# Designing a minibinder against a Brevundimonas DUF6950 domain-containing protein

Target sequence: MARETIRREAAVRACMARFNGKELRYGVADCVRLVGHSMHKLGVGAPLLKGVRYRSELGAAKALKGLGFADLAEAVDALGFVRIGAAMAWPGDIIAGPSREDGPFRLALSVAHEYGAVRTLAFGPTPDGRVICGVGKPDLSHPDVIAWRVAHG

Starting binder sequence: MKRSDFGVRVNTTYKTPEQTQERIAKLKAEDPDAEVEYHTRETADGIERFALVYPGDSFHEDDQ

Co-folded model of the target and the binder:
Amino acid sequence: MARETIRREAAVRACMARFNGKELRYGVADCVRLVGHSMHKLGVGAPLLKGVRYRSELGAAKALKGLGFADLAEAVDALGFVRIGAAMAWPGDIIAGPSREDGPFRLALSVAHEYGAVRTLAFGPTPDGRVICGVGKPDLSHPDVIAWRVAHG
Amino acid sequence: MKRSDFGVRVNTTYKTPEQTQERIAKLKAEDPDAEVEYHTRETADGIERFALVYPGDSFHEDDQ
């Protein structure tokens, strides 16, 4: 039965529809909102950085400090999802890796596009200097990579 | 939790001085009391230089 696969592929399509091609805008279209949308479509989890709003880079940094998180990985852990090996990821699962863009998040979050996170949906830099959400091939061998199973607790 | 765990990171290794100042100026416009520190670290890809722009000590931190 592929009901879980169908549900997870639908969640990824919803994330694609909302975020693919969007320019990074902290507090509006960023990796926090991206993974939040995956969790929402999978029917699990609570808002990442619950109870806090920000509209800027410094605002995002203040939000992490105010909640006591050193990085977004601690925030995901606080939601209670189990860490997994990145090669075990399912579509819709959360992946963290070192941030490539300037900003308040040392670790950037992305959504596994397919099984094994061979590709991820993520905000990343483009040659023209903008940071755009798109599908790309992550470096899963990087020692800072973390993955979580987004699933019912 | 270290002070360096907070703040906005601006990678300066590949930016011109003008690009760096523009980024920092925009951040300081959000919070004029913001502090800037320059750092260098070794990474898997070599030496990386960056600025950390910290929120000021103002009581105007966003309410949560």

All structures and effects on binding described here were computed, and none has been tested by experiment.

## The binder's helix and C-terminal tail

Round 1 made R23M/E30K in the binder's helix. Arg23 had formed salt bridges with target Glu57 and Asp102, while Glu30 had hydrogen-bonded to target Ser56 and the Leu58 backbone, close to the like-charged Glu57. With both edits in place, predicted binding fell sharply. The variant could not be placed reliably on the target. Losing the salt bridges was a plausible cause, although the charge reversal could also have contributed.

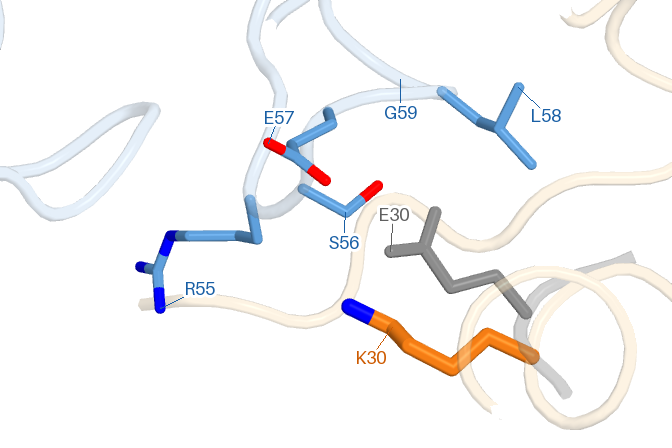
E30K near target Ser56, Glu57 and Leu58, laid onto the earlier pose, with the old side chain gray, the new one orange and target residues blue. Only one of the repeated predictions is pictured each time, with dashes for its possible hydrogen bonds; a bond that most other predictions lack is treated as absent in the text.

Round 2 tried L27Q/A34T. The binder's helical Leu27 had rested against target Glu57 and Leu58, and its loop residue Ala34 had grazed Leu58. Modeling suggested that these edits left affinity far lower than before. No dependable arrangement emerged, perhaps because polar groups suited the surroundings of the target leucine poorly.

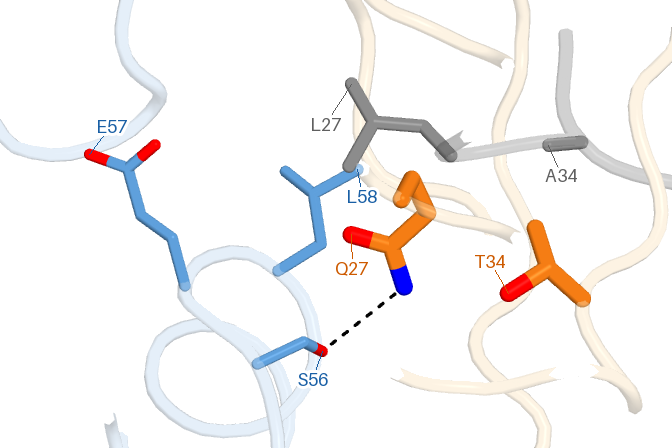
L27Q/A34T beside target Ser56, Glu57 and Leu58.

Round 3 combined L27M with E61Y, replacing the same leucine and a tail glutamate that had made no lasting contact. The pair greatly raised predicted affinity, and the variant became the working design. Met27 still touched target Leu58, and Tyr61 lay against target Val52, Gly59, Lys62 and Ala63. Binder Asp57 and Phe59 also gained contacts with Lys62. An uncharged residue at 61 probably helped seat the tail, though its share could not be separated from the methionine's.

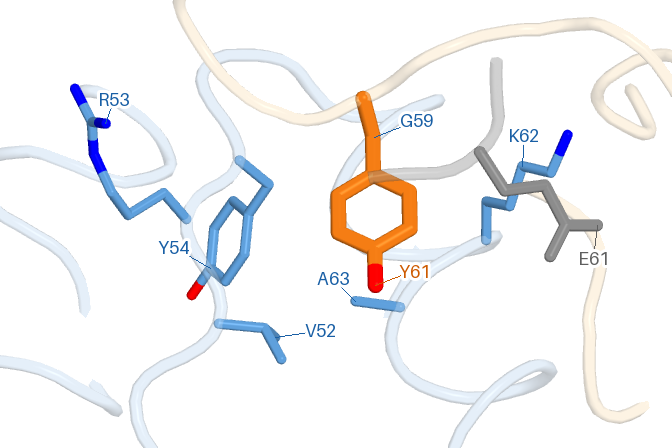
E61Y near target Val52, Gly59, Lys62 and Ala63, with the old binder laid onto the new pose.

Round 4 made F59Y in the tail. Binder Phe59 had touched target Leu58, Gly59 and Lys62, with a backbone hydrogen bond to the lysine. The edited binder was predicted to hold the target much less firmly. Tyr59 found no stable partner, and binder Asp57 and Tyr61 lost their hold on Lys62. The added hydroxyl may have been hard to accommodate, unseating this stretch of the tail.

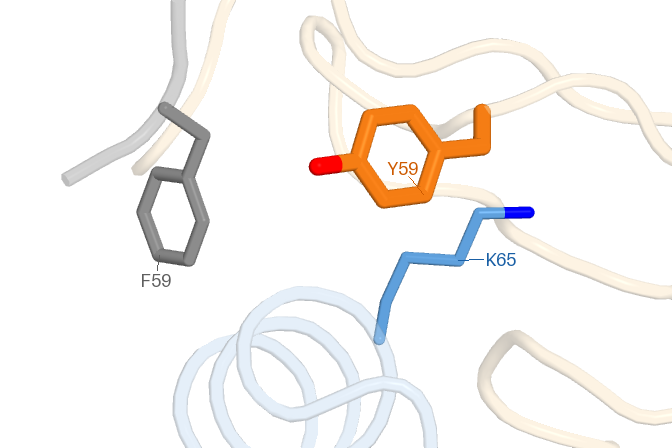
F59Y near target Lys65, with the old binder laid onto the new pose.

Round 5 tested R23Q/Y61Q, replacing the arginine paired with target Glu57 and Asp102 and the tyrosine lying across target Val52 and the adjoining helix. The binder fell far short of the working design in the predictions. Its position on the target became uncertain. Glutamine offered neither a positive charge nor a broad nonpolar face, and either loss could have mattered.

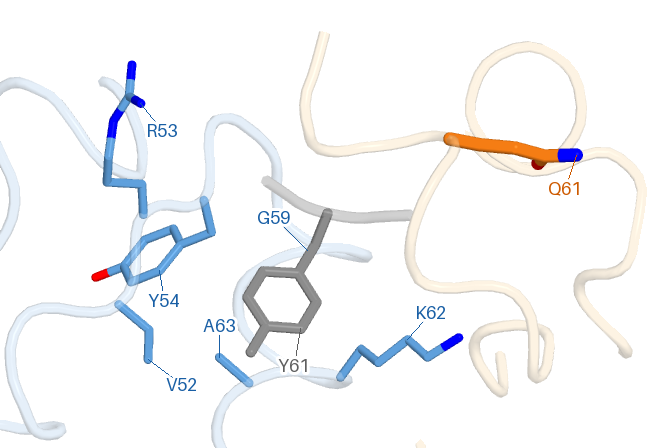
Y61Q near target Val52, Gly59, Lys62 and Ala63, laid onto the earlier pose.

Round 6 made L52Y/Y61A. Leu52, on the binder's third strand, had only brushed target Arg106, while Tyr61 had covered target Val52, Gly59, Lys62 and Ala63. Together, the edits appeared to favor binding in the model, and both were kept. Tyr52 was equally peripheral, and Ala61 retained the helix contacts without reaching Val52. Binder Arg9 and Val10 gained contacts with target Arg106 and Asp102, respectively, while binder Arg23 lost its bridge to Asp102. A large ring at 61 thus seemed unnecessary, but neither edit could be credited alone.

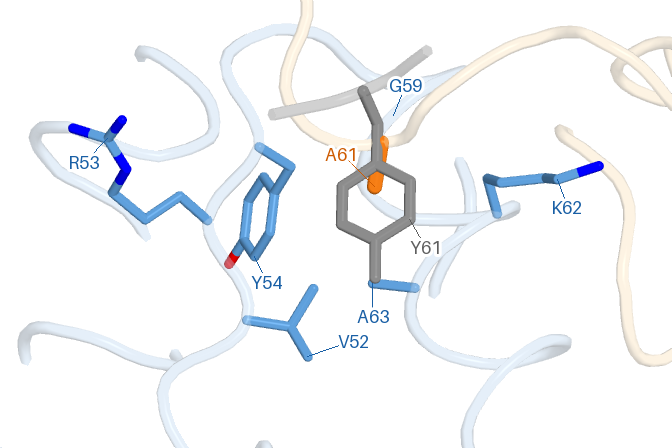
Y61A beside target Val52, Gly59, Lys62 and Ala63.

## The binder's loops and the target helix

Round 7 tried P55I. Pro55, in the loop leading into the binder's tail, had nestled against target Leu58, Ala61 and Lys62. With isoleucine there, computed binding dropped steeply. Ile55 kept those neighbors and reached target Lys65, but the binder shifted: its Met1 and Asp5 left target Ala70, and its Ser4 lost a backbone hydrogen bond to target Arg106. Proline's compact, rigid ring probably positioned the binder better.

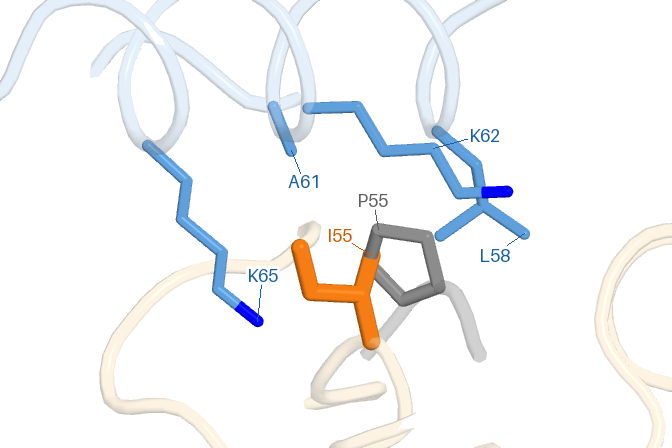
P55I beside target Leu58, Ala61, Lys62 and Lys65.

Round 8 paired K15A with P55F, replacing that proline and a binder loop lysine that had formed a salt bridge with target Asp102. The model indicated much lower affinity than before. Ala15 offered Asp102 only a backbone hydrogen bond, and Phe55 missed target Ala61. The binder shifted again and lost the same N-terminal contacts, consistent with a poor fit for bulk at 55, although the missing charge may also have counted.

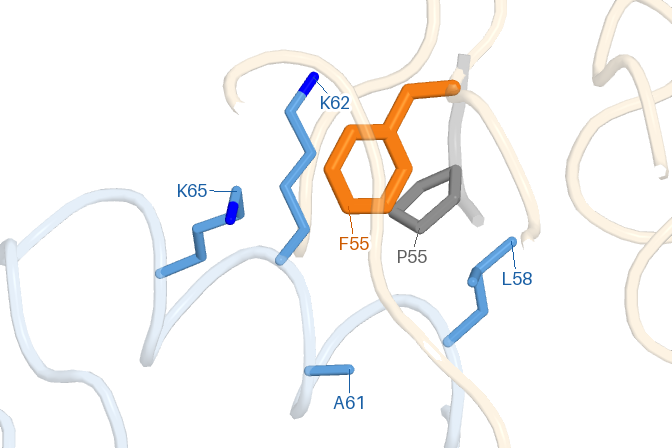
P55F near target Leu58, Ala61, Lys62 and Lys65.

Round 9 made F6M/E30R. Phe6, in the binder's N-terminal loop, had leaned on target Leu64 and Lys65, while Glu30 had bonded to target Ser56 and touched Leu58. The combination lowered predicted affinity substantially. Met6 retained only Lys65, and Arg30 touched Ser56 without the hydrogen bond. Both positions had given up a target leucine, so poorer hydrophobic contact was a possible explanation.

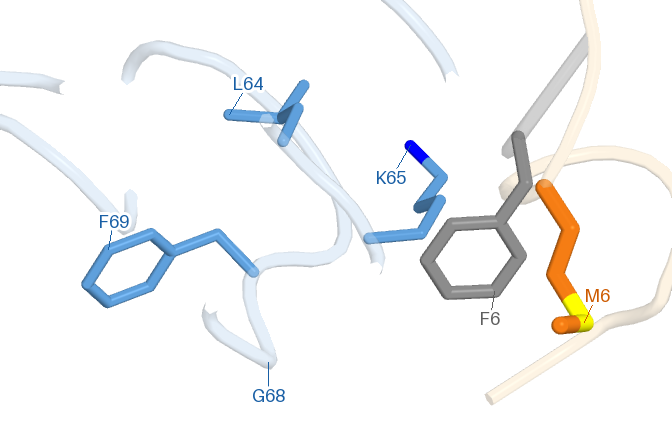
F6M near target Leu64, Lys65, Gly68 and Phe69.

Round 10 tested D63L at a tail position with no persistent target contact. The binder was expected to hold the target about as firmly as before, and the edit was not adopted. Leu63 likewise found no partner, suggesting that a nonpolar side chain offered little where it had nothing to cover.

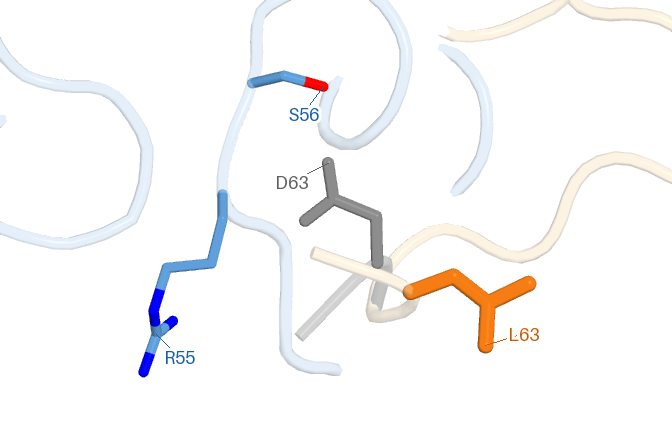
D63L with target Arg55 and Ser56.

Round 11 made D5P/F6Y in the N-terminal loop, where Asp5 had touched target Ala70 and Phe6 had met target Leu64 and Lys65. In the calculations, this binder underperformed the working design. The new residues kept those contacts, and Tyr6 added target Phe69. However, binder Met1 left Ala70, and binder Ser4 and Arg9 lost contacts with target Arg106. Either the proline's stiffness or the added hydroxyl may have disturbed the loop.

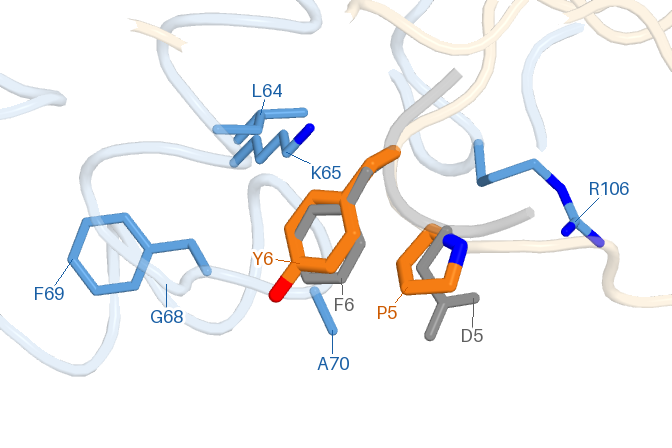
D5P/F6Y near target Leu64, Lys65, Phe69, Ala70 and Arg106.

Round 12 tried M1N/K15L. Binder Met1 had lain against target Gly68 and Ala70, and Lys15 had paired with target Asp102. Taken together, the edits appeared strongly unfavorable for predicted binding. Neither replacement stayed in contact, and the backbone bonds from binder Ser4 and Gly7 to target Arg106 disappeared. Removing a nonpolar contact and a salt bridge at once probably loosened the interface, with the share of each unresolved.

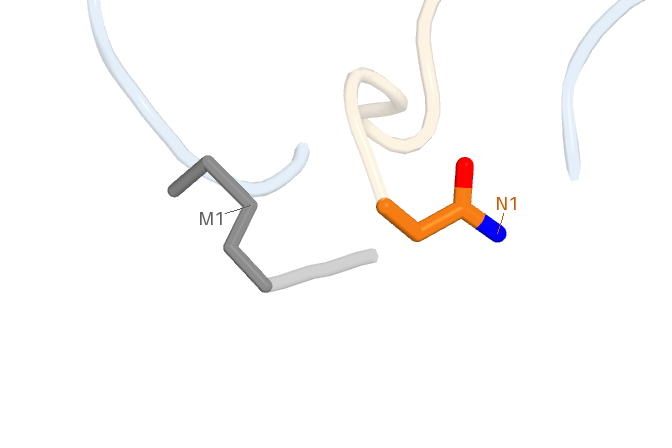
M1N, with the old binder laid onto the new pose and no target residue close enough to be drawn.

## The binder's helix and strands

Round 13 made E30L, replacing the helical glutamate that had hydrogen-bonded to target Ser56 and touched Leu58. With leucine in place, predicted binding rose, and the edit entered the working design. Leu30 only skimmed those two residues. Binder Asp62 gained a backbone hydrogen bond to target Arg55, while binder Phe59 lost some packing. The contacts did not clearly explain the gain, though an uncharged residue may have sat more comfortably beside the target's Glu57 and Leu58.

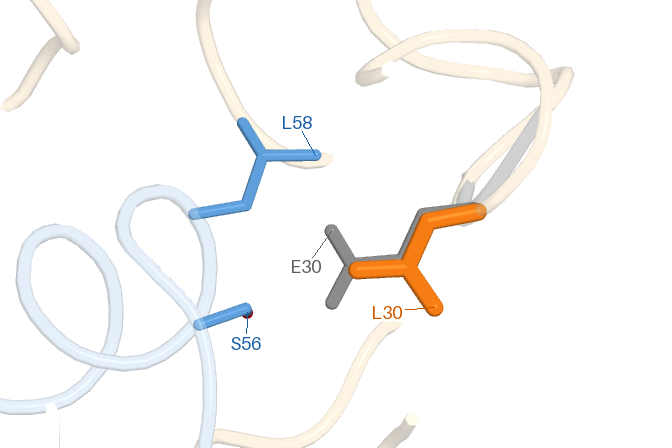
E30L beside target Ser56 and Leu58.

Round 14 combined N11Q and Q64Y. Asn11, on the binder's first strand, had made a backbone hydrogen bond with target Asp102, and the terminal Gln64 had rested on target Arg55. Modeling put affinity far below its previous level. No reliable complex was obtained, so it remained unclear which of the larger side chains was responsible.

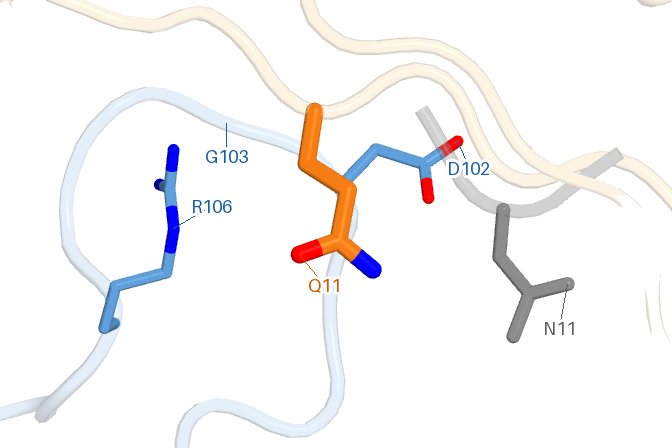
N11Q near target Asp102, Gly103 and Arg106, laid onto the earlier pose.

Round 15 tested F6W/Y52H. Binder Phe6 had contacted target Leu64 and Lys65, and Tyr52 had lightly touched target Arg106. These edits sharply reduced predicted affinity. Trp6 no longer met Leu64, His52 had no regular partner, and binder Ser4 and Gly7 lost their bonds to Arg106. The larger ring may have displaced the loop, although an effect of the histidine could not be excluded.

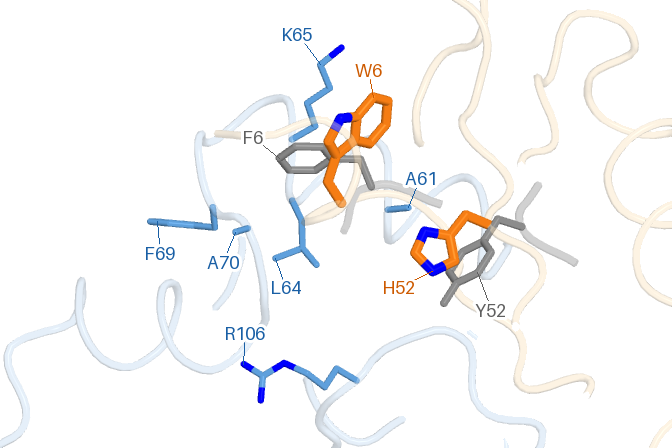
F6W/Y52H near target Leu64, Lys65, Phe69 and Arg106.

Round 16 made R9P in the first strand. Binder Arg9 had formed a backbone-to-backbone hydrogen bond with target Gly103 and lain against Arg106 despite their like charges. The binder was predicted to grip the target far less firmly. It could not be positioned with confidence. Proline lacks an amide hydrogen and restricts the backbone, so it probably disrupted the strand and its pairing with the target.

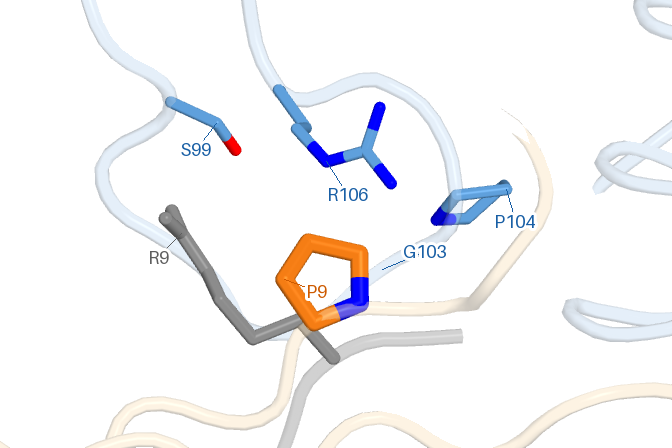
R9P near target Ser99, Gly103, Pro104 and Arg106.

Round 17 tried M27I in the helix, where the methionine now contacted both target Glu57 and Leu58. The variant trailed the working design by a wide computed margin. Ile27 touched only Leu58, and binder Pro55 lost target Ala61. Hydrophobicity alone seemed insufficient: isoleucine branches next to the backbone and may have lacked the reach or flexibility needed.

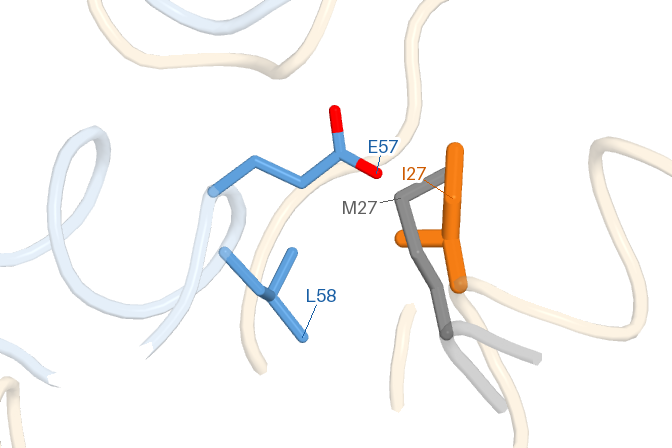
M27I beside target Glu57 and Leu58.

Round 18 made R9I, replacing the strand arginine that bonded to target Gly103 and lay alongside Arg106. On its own, the edit appeared to disfavor binding strongly in the model. Ile9 preserved both contacts and removed the like-charge pairing, yet binder Met1 lost target Gly68, and binder Asp62 lost its bond to target Arg55. The local contacts did not account for so large a decline.

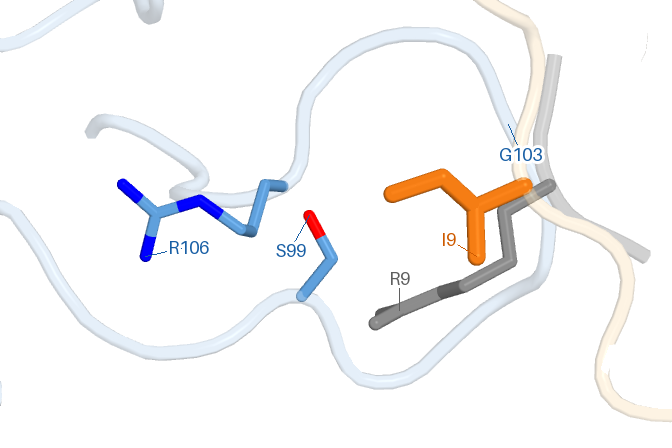
R9I near target Ser99, Gly103 and Arg106.

Round 19 tested N11R, replacing the strand asparagine that had a backbone bond with target Asp102. With arginine there, predicted binding fell markedly. Despite its complementary charge, Arg11 hardly reached Asp102. Binder Arg23 regained its bridge to that aspartate, but binder Val10 lost contact with it, and backbone bonds to target Arg106 and Lys62 were lost. As the glutamine variant had hinted, a longer side chain may have fitted poorly here.

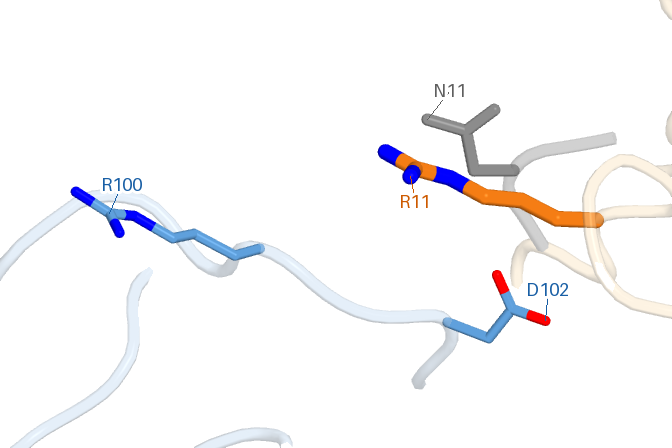
N11R near target Arg100 and Asp102.

## The complete interface

The best design came from round 13 and differed from the start by L27M/E30L/L52Y/E61A. It was predicted to bind far better than the starting binder, with a confidently modeled interface.

Final binder sequence: MKRSDFGVRVNTTYKTPEQTQERIAKMKALDPDAEVEYHTRETADGIERFAYVYPGDSFHADDQ

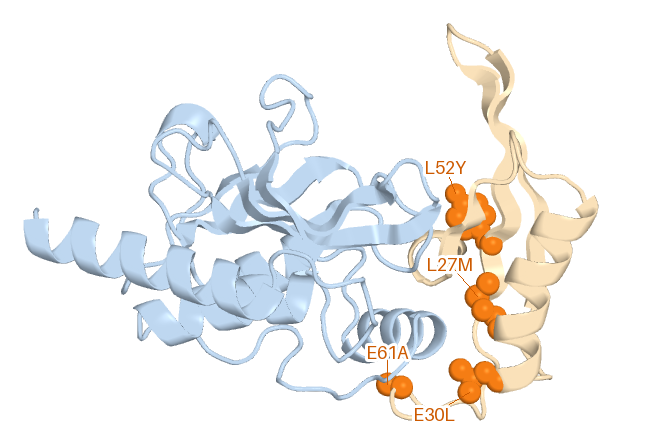
The whole final complex, with the target pale blue, the binder pale orange and side chains that differ from the start shown as orange spheres.

The predictions favored closely fitting nonpolar residues along the target helix. Binder Val8, Met27, Pro55 and Phe59 surrounded target Leu58, Phe6 met Leu64 and Lys65, and Met1 lay on Gly68 and Ala70 just beyond. Shape mattered: the flexible methionine was preferred to isoleucine at 27, proline to isoleucine at 55, and phenylalanine to tyrosine at 59. Leucine was preferred to glutamate at 30, and alanine sufficed at 61 when accompanied by Tyr52.

The favored polar contacts were backbone hydrogen bonds from binder Ser4, Gly7, Arg9 and Asn11 to the target loop spanning Asp102 to Arg106, and from the binder's tail to target Lys62 and Arg55. Positive side chains at binder positions 15 and 23 paired with target Asp102 and Glu57, respectively, and appeared worth keeping, although they were only ever replaced alongside other edits.

The predictions argued against proline or isoleucine at binder position 9, longer side chains at 11 and bulk at 55, and more tentatively against polar residues at 27 or replacing Phe6. Above all, they favored side chains that fitted their own site while leaving the binder's N-terminal loop, first strand and tail seated on the target.